Side-chain changes in a minibinder for molybdopterin converting factor subunit 1

The target is molybdopterin converting factor subunit 1 from an unclassified Acidocella.

Target sequence: MRANAMQVLYFAWLRERIGKSAEELELPPGITTPAGLIAWLRTRGPGYEAAFIEDAKIRCAIDQEFQPLDATLDGAKEIAFFPPMTGG

Starting binder sequence: PTPEEEERYLRAVAELFKAAREFAREYGERLGVSEERIEEVSREAGDIVVESQGKISIEEIRRIVKEEFAR

The predicted pose of the binder on its target:
Amino acid sequence: MRANAMQVLYFAWLRERIGKSAEELELPPGITTPAGLIAWLRTRGPGYEAAFIEDAKIRCAIDQEFQPLDATLDGAKEIAFFPPMTGG
Amino acid sequence: PTPEEEERYLRAVAELFKAAREFAREYGERLGVSEERIEEVSREAGDIVVESQGKISIEEIRRIVKEEFAR
């Protein structure tokens, strides 16, 4: 049986704050974009909240292609989250 | 950083991230190692690209991937 779950990957200090590098999850109803998913992930615990505190600066790749945070997650099998460029 | 620096960062990371993870998968499949190992090395390759801010060369990341599979 194939699950309709999506793989979520966390890189760099996102991984450290969340405490995992990957997880499989089923998109909650009404969440269709990376921005929506980030908002929901922040409700899951303090590690997620800390990782996504500046959510507008987080970048993502849907099925290994970088996409804006308002892109559709419909049909996606994997989303990866990256921290913003450090420095400045 | 400036918007222009951010765009160059994203473009460099995106191109190299995809290339590095594709190489890790293809190389690991050729070696016949487990899917779990392939995923582990693929994630490590992606992490190196991200932490380098896309400044690592494709040749260097490919060398690292080959060494990781040899461990």
């Amino acid at each position: 049986m194939r699950a309709n779950a999506m793989q979520v990957l966390y890189f760099a200090w996102l991984r450290e704050r969340i405490g995992k590098s990957a997880e499989e999850l089923e998109l909650p109803p009404g969440i269709t974009t990376p921005a929506g998913l980030i908002a929901w992930l922040r409700t899951r615990g303090p590690g997620y909240e800390a990782a996504f505190i500046e959510d507008a600066k987080i970048r993502c790749a849907i099925d290994q292609e970088f996409q804006p945070l308002d892109a559709t997650l419909d049909g996606a099998k994997e989303i990866a989250f990256f921290p913003p460029m450090t420095g400045g | 950083p400036t918007p222009e620096e951010e765009e160059r960062y994203l473009r460099a990371v995106a191109e190299l991230f995809k290339a590095a993870r594709e190489f890790a998968r293809e190389y690991g499949e050729r070696l016949g190692v487990s899917e779990e190992r392939i995923e582990e090395v693929s994630r490590e390759a992606g992490d190196i690209v991200v932490e380098s801010q896309g400044k690592i060369s494709i040749e260097e990341i490919r060398r690292i991937v080959k060494e990781e599979f040899a461990r």

All structures and outcomes described here are computed predictions, not experimental findings.

The first variant, E5->Q/R21->F, is predicted to be neutral. In the binder's first helix, Q5 rests against target M85, which the glutamate only grazed. F21 gives up arginine's salt bridge to target E78 and makes little contact in return. Either the bridge is dispensable or gains elsewhere offset its loss. The starting design remains the reference.

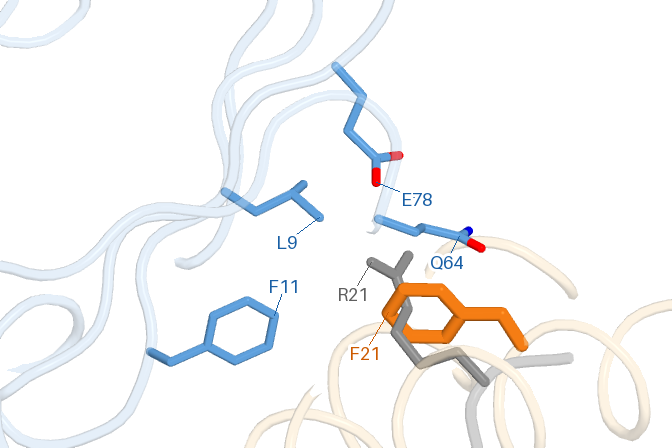
R21->F near target F11, Q64 and E78, with the old side chain in gray, the new one in orange and target residues in blue. Here and below, any dashes link polar atoms that lie close in one sampled model; only those that persist from model to model count as bonds in the text.

R21->V/Q53->I is predicted to be severely damaging. The changes remove the side chains that pair with target E78 and, from a binder loop, hydrogen-bond to target T86. Neither replacement can form such bonds, but the variant cannot be placed reliably on the target, so the cause is uncertain.

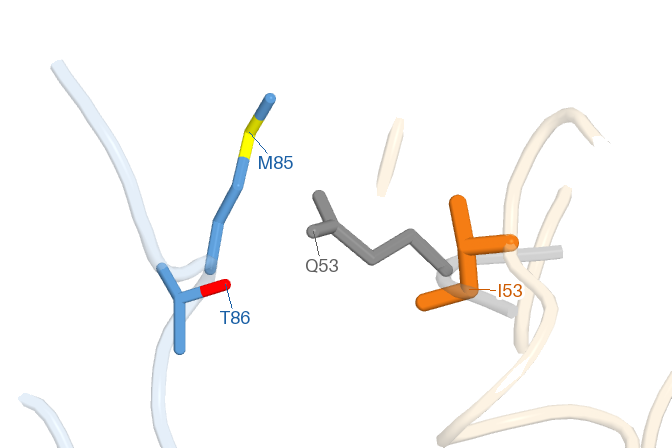
Q53->I near target M85 and T86, with the variant laid onto the reference pose.

G46->M, in the second helix, is predicted to be highly advantageous. Glycine hardly reaches target F11, whereas methionine lies against its ring. A flexible nonpolar chain probably fills empty space there, and methionine also favors a helix more than glycine does. This variant becomes the reference.

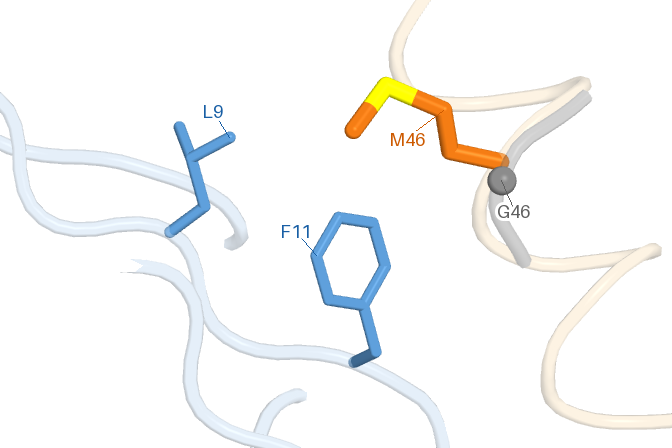
G46->M beside target L9 and F11.

For A14->L/I58->R, the predicted effect is beneficial. A14, in the first helix, only brushes target Q64 and F66, while the longer leucine settles against target E65 and F66. Position 58, in the third helix, has no lasting target contact before or after. Better packing by leucine is the likelier explanation, though the changes are not separated. Both enter the reference.

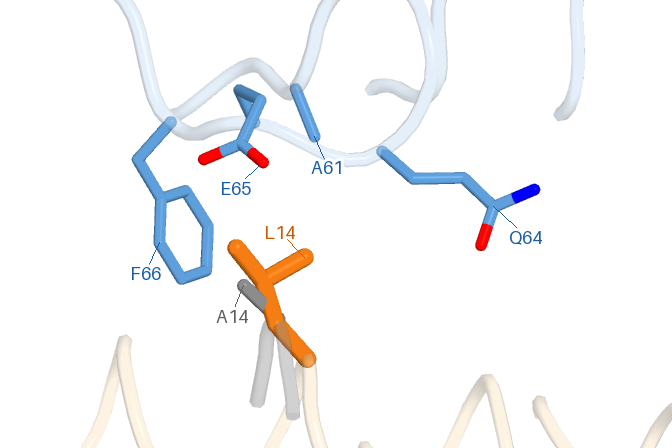
A14->L beside target A61, Q64, E65 and F66.

The first-helix pair E6->L/L10->M is predicted to be strongly deleterious. L6 trades a salt bridge with target R59 for contact with target M85. M10 keeps leucine's contacts with target R59 and F66 but not F82. Binder Y9 and Q53 also lose their hydrogen bonds to the target backbone, suggesting a disturbance that spreads beyond the changed sites. The reference stands.

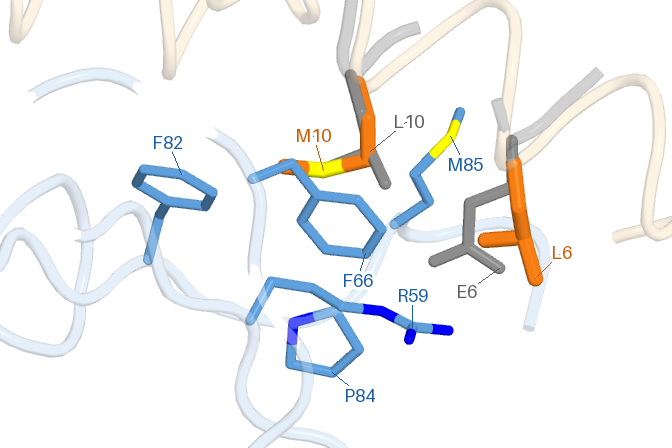
E6->L/L10->M with target R59, F66, F82, P84 and M85.

Y9->G/F17->W, also in the first helix, is predicted to be damaging. Tyrosine lies along target P84 and M85 and hydrogen-bonds to the backbone of P83, whereas glycine keeps only a faint contact with M85. W17 extends phenylalanine's contact with target F11 to Q64, A80 and F82. That wider footprint may be too little to repay the loss of tyrosine, and the pair is dropped.

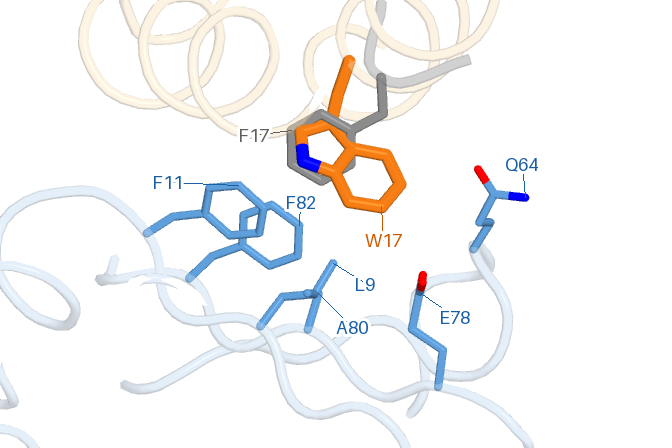
F17->W among target L9, F11, Q64, E78, A80 and F82.

With P1->D/E5->Y, the prediction is heavily deleterious. The binder's N-terminal proline rests on target M85 and G88, but aspartate makes no stable contact. Y5 leaves target M85 and just grazes G88. Binder Y9 and Q53 lose their bonds to the target backbone, so the hold on the target's C-terminal tail appears to loosen. Neither change is kept.

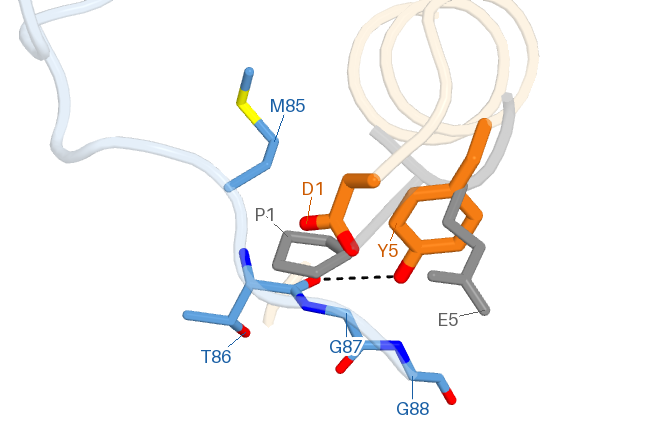
P1->D/E5->Y beside target M85, T86, G87 and G88.

The single change K18->L, in the first helix, is predicted to be very damaging. Lysine scarcely meets target Q64 in the reference, while leucine sits against it, so the contacts do not explain the result. A charged side chain may simply suit this polar edge better, given that K18 pairs with target E65 in the starting design. Lysine stays.

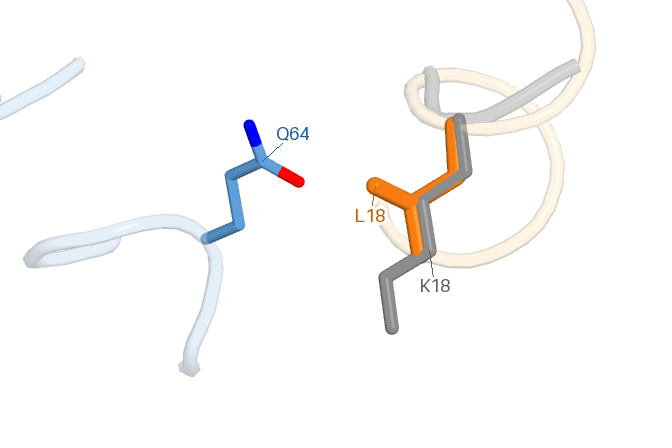
K18->L next to target Q64.

D47->N/V50->L, in the second helix, is predicted to be deleterious. Asparagine preserves aspartate's contact with target F11 and its hydrogen bond to the A12 backbone, but loses the salt bridge and packing with target R15. L50 meets target F11 and F82, just as valine does. The cost could lie in the lost charge or the added bulk. The reference is unchanged.

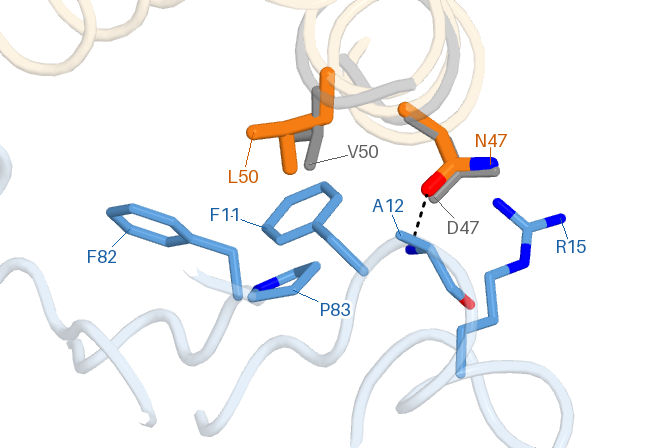
D47->N/V50->L with target F11, A12, R15, F82 and P83.

A large deleterious effect is predicted for L10->F/R21->M. Like methionine before it, F10 touches target R59 and F66 but misses F82, and binder Y9 again loses its hold on target P83 and P84. M21 cannot form the salt bridge to target E78. The recurring pattern hints that leucine's shape matters at position 10, although neither replacement is tested alone. The pair is set aside.

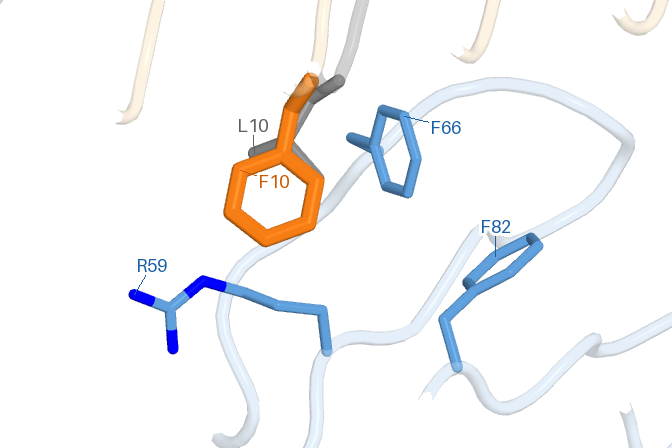
L10->F among target R59, F66 and F82.

D47->N/S52->T is predicted to be advantageous. N47 again gives up the salt bridge, but here it stays against target R15 as well as F11 and keeps the bond to the A12 backbone. Position 52, also in the second helix, has no persistent target contact as serine or threonine, so the gain has no clear source in the contacts. The salt bridge appears unnecessary, which casts suspicion on L50 in the earlier pairing. Both changes join the reference.

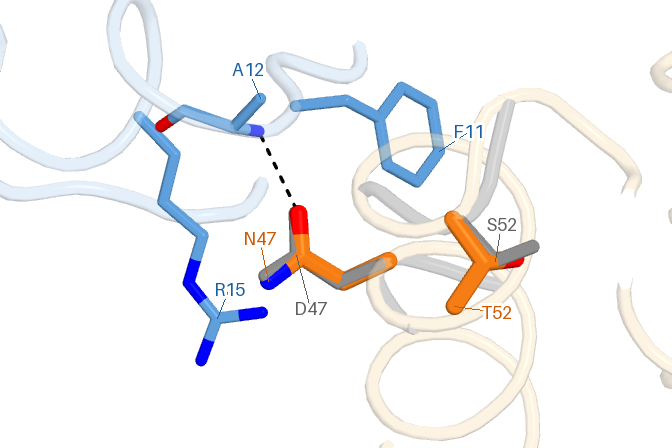
D47->N/S52->T with target F11, A12 and R15.

The variant F17->V/R43->Q is predicted to be damaging. Valine is too short to maintain phenylalanine's contact with target F11. In the second helix, Q43 still touches target S21 but loses arginine's hydrogen bond to it and the contact with target A22. Binder Y9 also loses its bond to target P83. Either shortening could be responsible, and neither is retained.

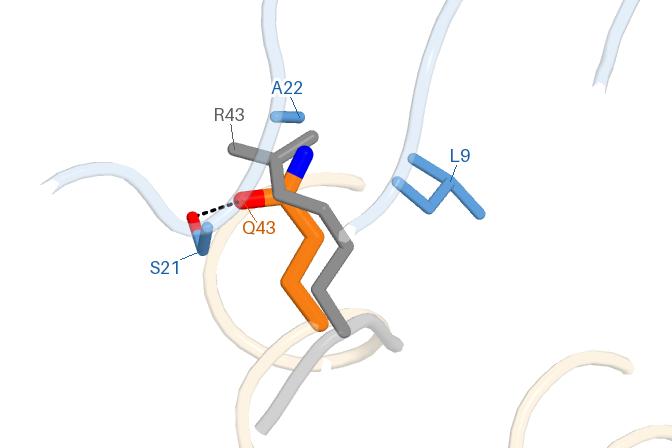
R43->Q near target L9, S21 and A22.

P1->R/E5->N is predicted to have a deleterious effect. N5 maintains the contact with target M85, but arginine only skims target M85 and G87, where proline rests on M85 and G88. A compact, rigid ring may fit this tail better than a long charged chain. The reference holds.

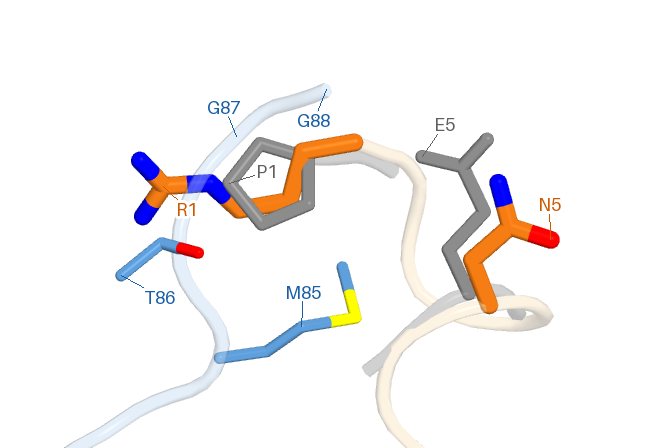
P1->R/E5->N beside target M85, T86, G87 and G88.

For P1->I/K18->G, the predicted damage is large. Isoleucine keeps the contact with target M85 and shifts from G88 to G87, while G18 loses lysine's slight contact with target Q64. These small differences hardly account for the outcome, though glycine may destabilize the first helix. The variant is discarded.

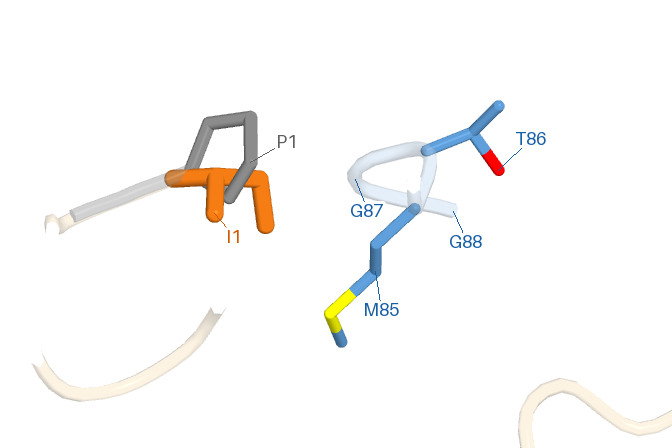
P1->I beside target M85, T86, G87 and G88.

N47->E/V50->M is predicted to be strongly damaging. Glutamate restores a salt bridge to target R15 and keeps the bond to the A12 backbone, but leaves target F11. M50 adds target P83 to valine's contacts, while binder Y9 loses its bond to that same proline and its contact with target F82. A longer side chain at 50 may crowd this patch, which would also fit the leucine result. Neither change is adopted.

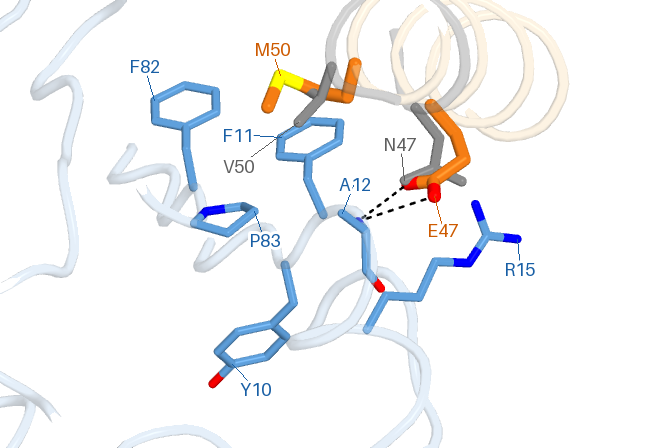
N47->E/V50->M with target Y10, F11, A12, R15, F82 and P83.

Combining R21->N/M46->W is predicted to be highly deleterious. N21 loses the salt bridge to target E78 and only brushes Q64. W46 reaches target L9 as well as F11, but binder F17 loses contact with F11 and binder Y9 with target P84. The bulky indole may displace its neighbors, though its effect cannot be separated from the loss of arginine. The reference is retained.

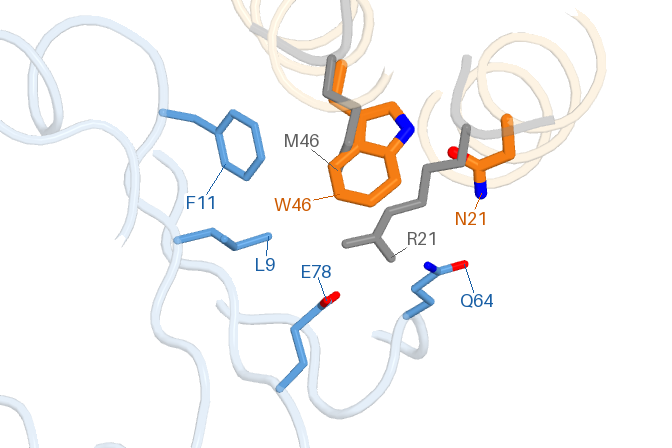
R21->N/M46->W with target L9, F11, Q64 and E78.

The best design overall carries A14->L/G46->M/D47->N/S52->T/I58->R. It is predicted to be a large improvement on the start, and its interface is modelled with confidence.

Final binder sequence: PTPEEEERYLRAVLELFKAAREFAREYGERLGVSEERIEEVSREAMNIVVETQGKISREEIRRIVKEEFAR

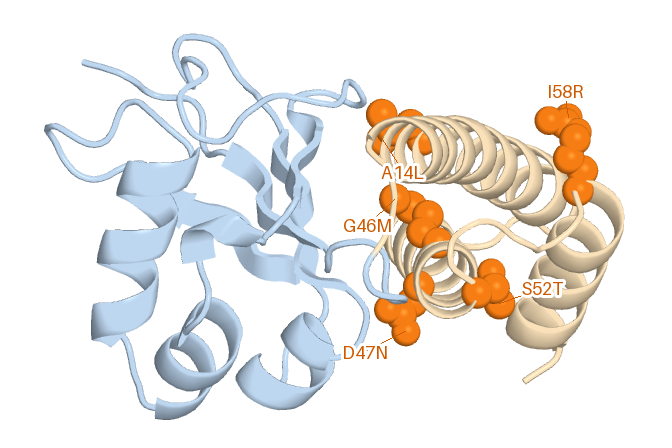
The whole final complex, with the target in pale blue, the binder in pale orange and side chains that differ from the start as orange spheres.

The predictions favor a binder that covers target F11, F66 and F82 with well-fitted nonpolar side chains: methionine at 46, leucine at 10 and 14, phenylalanine at 17 and valine at 50. Only M46 is shown to help on its own, and the other preferences are inferred from paired changes. Along the target's tail, from P83 to G88, the favored arrangement has binder P1 and E5 against M85, with Y9 and Q53 supplying hydrogen bonds.

Around the rim, the predictions favor polar binder residues: E6 opposite target R59, R43 at target S21, lysine at 18, and a short side chain such as asparagine at 47 to bond with the backbone of target A12. Binder R21 pairs with target E78, although one variant tolerates its loss. They disfavor leucine at 18 and, less certainly, glycine at 9 or 18, replacement of P1, and extra bulk at 10, 17 or 50 or beyond methionine at 46. Added contacts are no guarantee of a predicted gain, and every variant that loses the bond from binder Y9 to target P83 fares worse.